# A nanobody against a peptidase C39-like domain-containing protein

Target, a peptidase C39-like domain-containing protein: MTTESNMFEFYNPNPYEKNVGDCTVRAISKALEQDWYRTYLGLCIEGAVRGDMPSANATWGAYLRRHGFRRDMAPEDMTVAEFAMGHPNGTYILALSGHVVCLQDGVIYDTWHSEHETVLYYWQKG

Starting nanobody (VHH): QVQLVESGGGLVQAGGSLRLSCTASGRTSGIYFMAWFRQAPGKEREFLATVRWSTGKAYYMDSVKGRFTISRDKGKNTVYLQMDSLKPEDTAVYYCTALDSGYNWRPYWGQGTQVTVSS

This is the structural model for those sequences.
Amino acid sequence: MTTESNMFEFYNPNPYEKNVGDCTVRAISKALEQDWYRTYLGLCIEGAVRGDMPSANATWGAYLRRHGFRRDMAPEDMTVAEFAMGHPNGTYILALSGHVVCLQDGVIYDTWHSEHETVLYYWQKG
Amino acid sequence: QVQLVESGGGLVQAGGSLRLSCTASGRTSGIYFMAWFRQAPGKEREFLATVRWSTGKAYYMDSVKGRFTISRDKGKNTVYLQMDSLKPEDTAVYYCTALDSGYNWRPYWGQGTQVTVSS
């Protein structure tokens, strides 16, 4: 029970410390506890096999499915903050409009705050 | 910086009702939502419901949907939990929490109020 912990933790696994369009690599790196390069190359291979961009929803979704995640719909209009409060244990990848974040044990790991944004759907480690 | 005080707990027979209240004081301008949790002896703390402070939009866990209603009164800085059709399984310490967006999304917790449902 984490009564004094913040819901957000800054996390940027990019080895160049850049803040670029790598939110899927960032979130999946945290979710799988693997380095940024391994996630980047894994998504590239997945995309090449599928004939699609590494960042395409179908591509990073297939990568997650291969790693034991399952997809589900979030309640309508539920924000990241509301989702996090109700999911204090486990590892999730939350899909937002134009963004992806990792929620692990009730904490959002990202480079900026998205707690007010709507969760469209999510992946849960099964 | 936010203090939460729960009230309204007590002993009630199965099938009965209780209304819990939780009043926030201090720096309340950053409250994003308030929520209710409960913890029965020997169990982990369980989320029950949230109410978004600005809109009153509520979300419920399936286990209490239809029996519990969360609501808020912004003027009184108070969140309520109306608990109907109570069961012995609802016996627990009920906690109020507030999530503060203006202070880095920090959750604040009350001290809890005991609810005991006799069979």

The site on the target includes the N-terminal stretch M1–F8, the loop P75–T79, a helix bearing A81, E82, M85 and G86, and a loop bearing H113, E115 and H116. The binder's CDR1 and framework cover the helix, CDR2 meets the P75–T79 loop, and CDR3 reaches the N-terminal stretch and the histidines. Numbering is sequential along each chain, with no antibody scheme.

All structures and binding effects here are model predictions, not experimental findings. Each round makes substitutions in the reference, the best binder so far, and is compared with it.

## CDR3 and its neighboring loops

Round 1. Binding-wise, the Y59→E + L99→Y + R106→K variant is predicted to be severely impaired. It has no reliable pose. In the reference, Y59 in CDR2 lies against target P75, M78 and E82 and hydrogen-bonds to the backbone of E76–M78. In CDR3, L99 touches target M7 and R106 pairs with target E4. Glutamate is plausibly a poor fit beside an acidic loop, but the three effects cannot be separated.

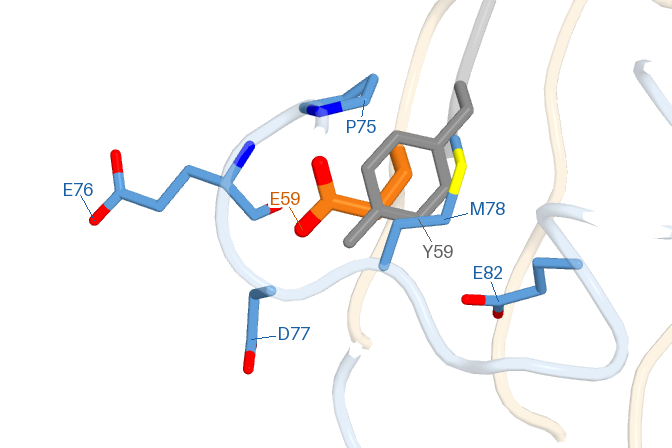
Y59→E near target P75–M78 and E82, with the old side chain gray, the new one orange and target residues blue. Each close-up shows one of several predicted models, with close polar atoms joined by dashes; the discussion ignores those that don't recur across predictions.

Round 2. Status of Y32→A + L99→N + N104→R: predicted affinity greatly diminished versus the reference. Alanine at CDR1 position 32 gives up the hydrogen bond to target T79 and the packing on A81. N99 loses target M7, and R104 keeps target N6 but loses the bond to H113. New salt bridges from binder R52 and K57 to target D77 apparently do not compensate.

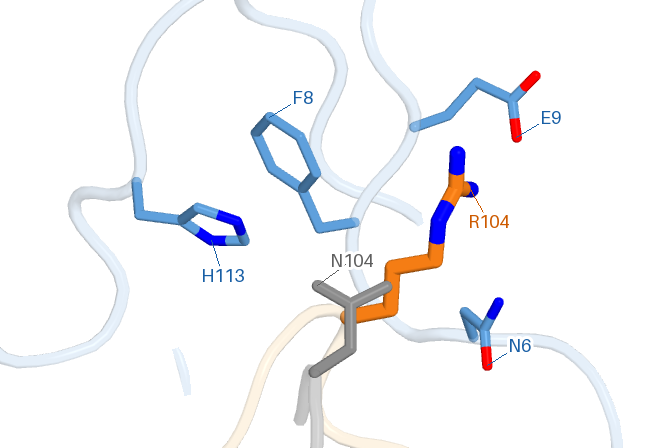
N104→R near target N6, F8, E9 and H113.

Round 3. With R52→S + N104→T + W105→F in place, predicted binding falls steeply. No dependable pose emerges. R52 in CDR2 normally forms a salt bridge with target E82 and a hydrogen bond to the D77 backbone, both probably beyond serine's reach. W105 in CDR3 rests on target A81, H113, E115 and H116 and hydrogen-bonds to E115. Phenylalanine is smaller and has no side-chain donor.

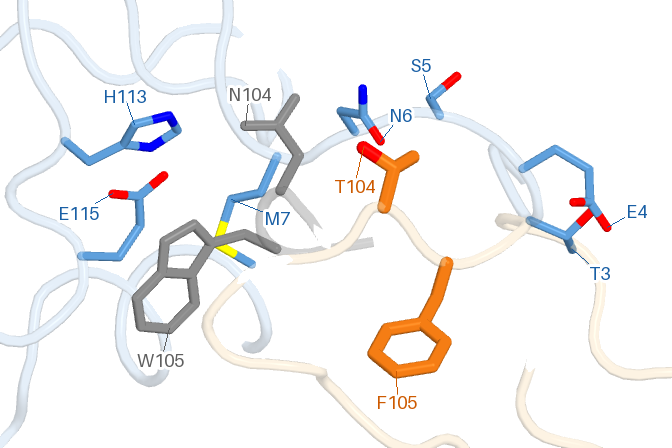
W105→F + N104→T, overlaid on the reference pose, near target T3–M7, H113 and E115.

Round 4. Carrying G30→S + S101→P + R106→K, the binder is expected to attach less firmly. Position 30 in CDR1 stays off the target, P101 in CDR3 grazes target H116, and K106 keeps the salt bridge to E4. The contacts do not explain the decline, though proline may constrain CDR3 awkwardly.

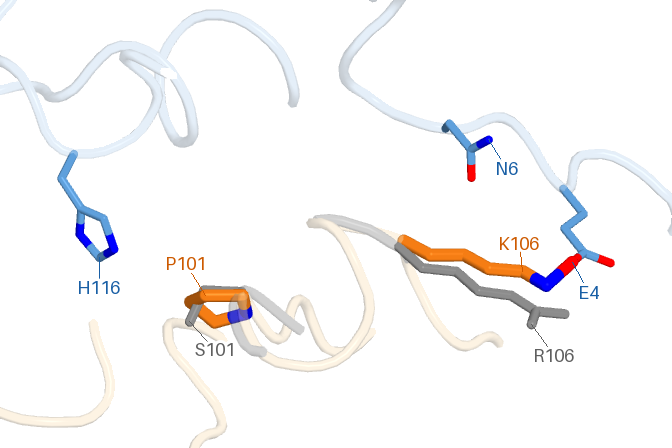
R106→K + S101→P near target E4, N6 and H116.

Round 5. In the model, R52→G + N104→Q + W105→F seems highly unfavorable to binding. The complex cannot be placed with confidence. As in round 3, the arginine facing target E82 and the indole facing E115 disappear together, so neither loss can be singled out.

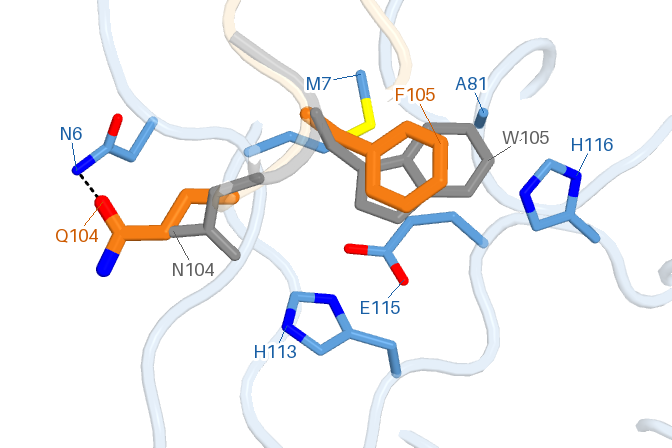
W105→F + N104→Q near target N6, M7, A81, H113, E115 and H116.

Round 6. Relative to the reference, Y59→M + N104→A + P107→Y is predicted to disfavor complex formation. M59 still touches target M78 and E82, but without a hydroxyl it makes no bonds to the loop backbone. A104 loses the bond to target H113, and W105 loses its bond to E115. In CDR3, Y107 gains a backbone hydrogen bond with target S5 and packs against M7 and M85. The losses appear to outweigh these gains.

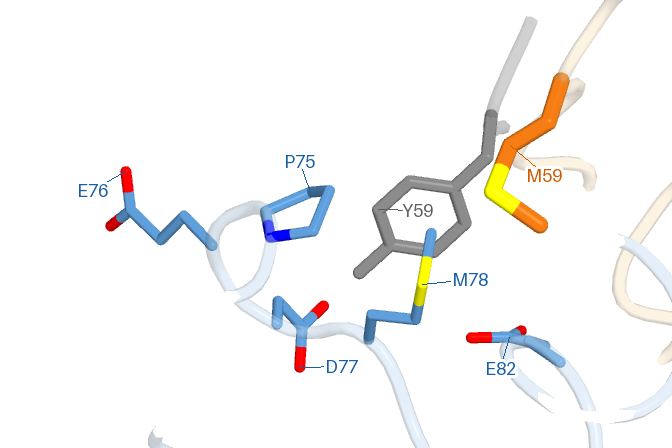
Y59→M near target P75–M78 and E82.

## Charged positions in CDR3 and CDR2

Round 7. Binding-wise, the R106→E variant is predicted to be heavily impaired. The salt bridge to target E4 vanishes, and E106 only brushes N6. Placing one carboxylate near another probably turns attraction into repulsion.

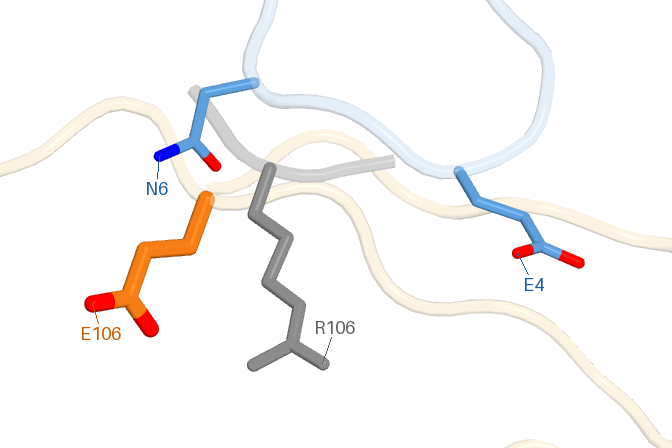
R106→E near target E4 and N6.

Round 8. Status of K57→A: predicted affinity sharply diminished, with no trustworthy pose. K57 in CDR2 only skims target E76, so direct contact does not explain an effect this large. Its positive charge may matter at longer range, since target E76, D77 and E82 make this patch acidic.

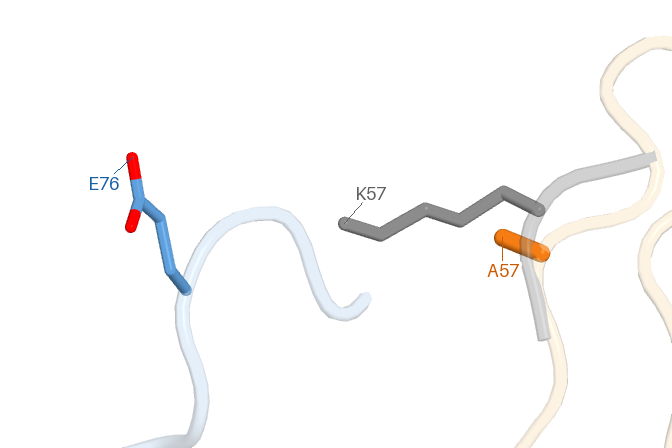
K57→A near target E76.

Round 9. With R52→L in place, modelled binding falls a long way. The pose becomes uncertain. Leucine offers bulk but can neither pair with target E82 nor donate a side-chain hydrogen bond to the D77 backbone.

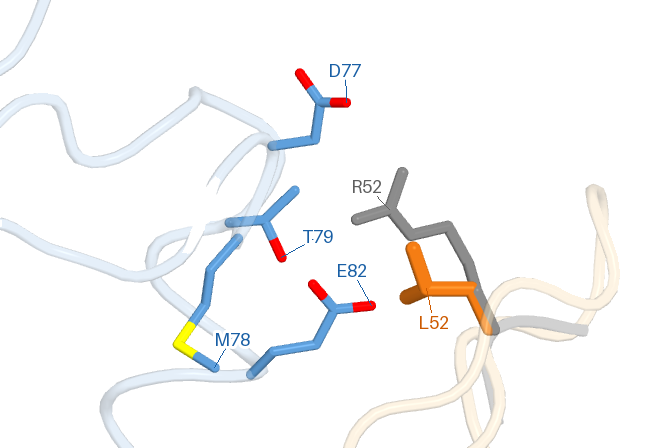
R52→L, overlaid on the reference pose, near target D77–T79 and E82.

Round 10. Carrying R52→S, the binder is expected to attach far less firmly. Again no pose is reliable, so this substitution alone could account for round 3. As neither leucine nor serine substitutes for it, arginine's combination of reach and charge is probably what suits target E82.

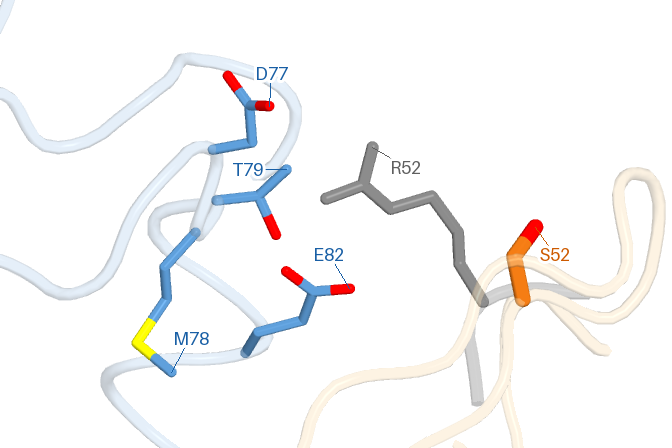
R52→S near target D77–T79 and E82.

## CDR1 and the target helix

Round 11. In the model, F33→Y seems favorable to binding. The CDR1 ring still covers target A81, E82 and M85, and the added hydroxyl allows a hydrogen bond to T79. Binder Y32 gives up T79 and A81, and T50 replaces F37 against target M85. R52 and K57 both form salt bridges with target D77. The benefit may come from this wider rearrangement as much as from the hydroxyl. Y33 enters the reference.

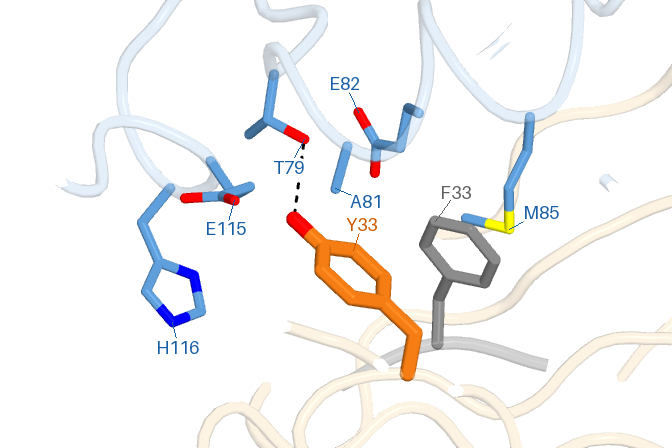
F33→Y near target T79, A81, E82, M85, E115 and H116.

Round 12. Relative to the reference, Y33→L + Y103→G + R106→K is predicted to favor complex formation. L33 covers the same helix residues without bonding to target T79, so neither a ring nor a hydroxyl seems essential here. Binder Y32 recovers T79 and A81, and A35 meets target M85, while K57 loses its bridge to D77. G103 in CDR3 sheds a faint contact with target N6. Position 106, already out of its E4 salt bridge in the reference, only grazes N6 with either side chain. All three substitutions are carried forward, with their separate effects unknown.

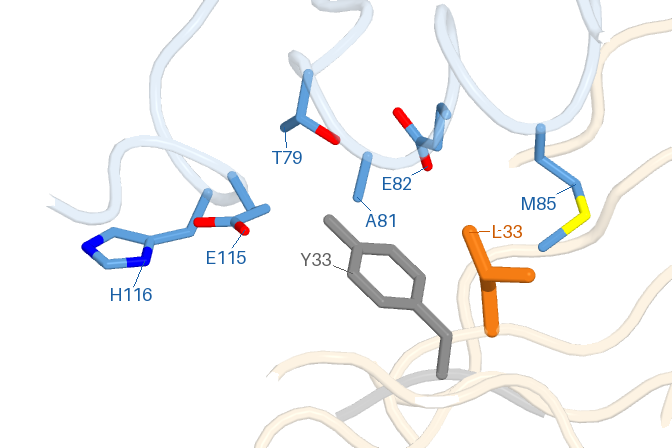
Y33→L near target T79, A81, E82, M85, E115 and H116.

## The acidic loop, the helix and the N-terminal strand

Round 13. Binding-wise, the Y59→D + L99→I + N104→G variant is predicted to be impaired. D59 touches target M78 but loses tyrosine's bonds to the loop backbone and puts a negative charge close to E82. I99 preserves the packing on target M7 and M85, while G104 loses N6 and the bond to H113. Positions 59 and 104 are therefore the likelier causes.

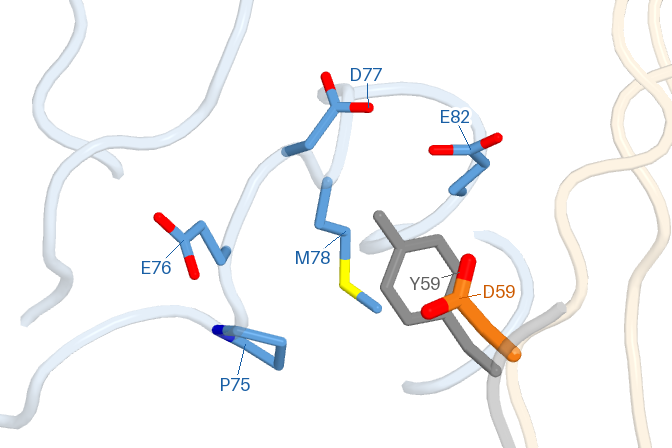
Y59→D near target P75–M78 and E82.

Round 14. Status of A35→W + R52→Y + L99→I: predicted affinity much diminished. No convincing pose is found. Tyrosine cannot replace the salt bridge to target E82, consistent with the other R52 variants. Tryptophan may also be too large for the spot where A35 meets target M85.

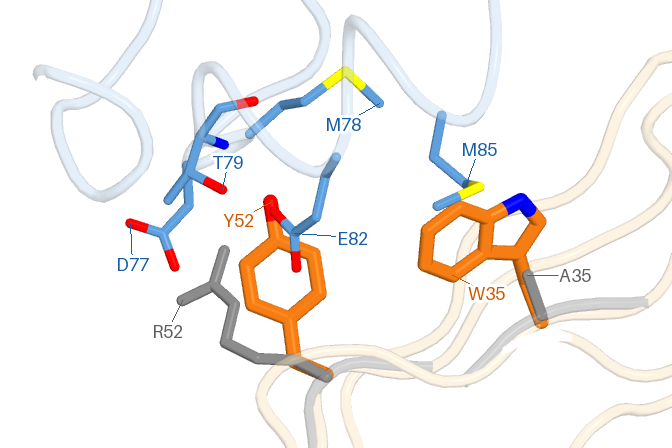
R52→Y + A35→W, overlaid on the reference pose, near target D77–T79, E82 and M85.

Round 15. With L33→R + W105→Y + P107→G in place, predicted binding falls. The pose shifts. R33 forms salt bridges with target D77 and E82 in place of leucine's helix packing, and binder Y32 and A35 lose their contacts. Y105 stays against target H113, E115 and H116 but loses A81 and the hydrogen bonds to M7 and E115. G107 gains a backbone bond with target S5. The added charge pairs apparently cannot offset the disrupted fit.

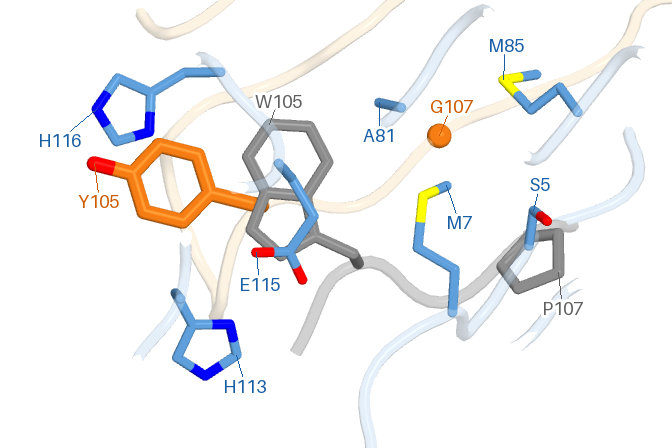
W105→Y + P107→G near target S5, M7, A81, M85, H113, E115 and H116.

Round 16. Carrying G30→S + G102→R + P107→I, the binder is expected to attach more firmly. S30 and R102 make no lasting target contact. Where proline only skimmed the N-terminal stretch, I107 forms a backbone hydrogen bond with target S5 and packs against M7 and M85. Binder N104 gains backbone bonds with target M7 and F8, and G103 with H113. Proline lacks a backbone NH, so replacing it plausibly lets CDR3 pair with the target strand, although no variant tests this alone. All three substitutions are kept.

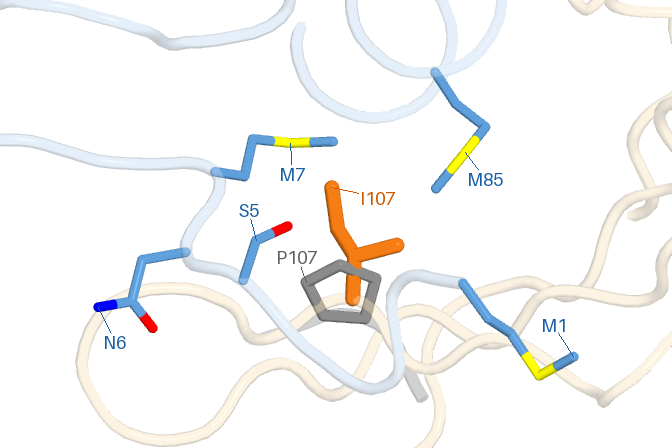
P107→I near target M1, S5–M7 and M85.

## The resulting complex

The round 16 design is the best overall. It has a confidently modelled interface and is predicted to bind far better than the start, from which it differs by G30→S + F33→L + G102→R + Y103→G + R106→K + P107→I.

Final nanobody: QVQLVESGGGLVQAGGSLRLSCTASGRTSSIYLMAWFRQAPGKEREFLATVRWSTGKAYYMDSVKGRFTISRDKGKNTVYLQMDSLKPEDTAVYYCTALDSRGNWKIYWGQGTQVTVSS

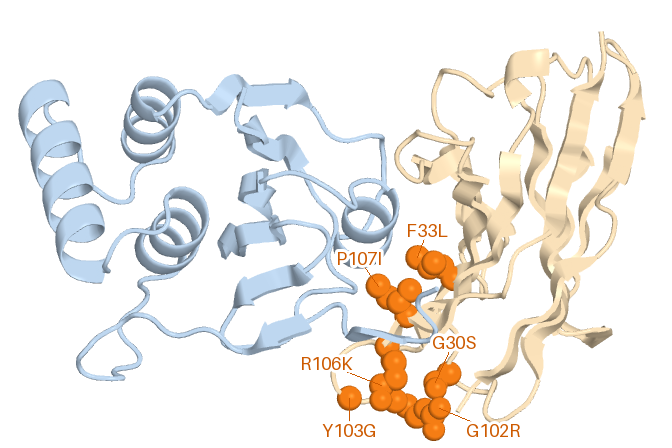
The final complex, with the target pale blue, the binder pale orange and the side chains that differ from the start as orange spheres.

## What the target wants

At the target's acidic loop and E82, the predictions favor binder R52 and K57, as single substitutions show. They also favor Y59, whose ring and hydroxyl suit the loop, though it is only changed alongside other positions.

Over the helix, they favor nonpolar cover for target M85 from binder L33, A35, F37, F47, L99 and I107, with Y32 bonding to target T79. In CDR3, they favor the large W105 against target A81, E115 and H116, and a positive side chain at 106 near target E4. Binder N104, W105, I107 and W109 pair backbone to backbone with the target's N-terminal stretch. Tyrosine, glycine and isoleucine at 107 all bond to target S5, but only the isoleucine variant is predicted to improve, and it also leaves Y59, N104 and W105 intact.

The predictions argue against removing the positive charge at 52 or 57, placing an acid at 106 or probably 59, and trading away the packing of Y32 or W105 for extra salt bridges.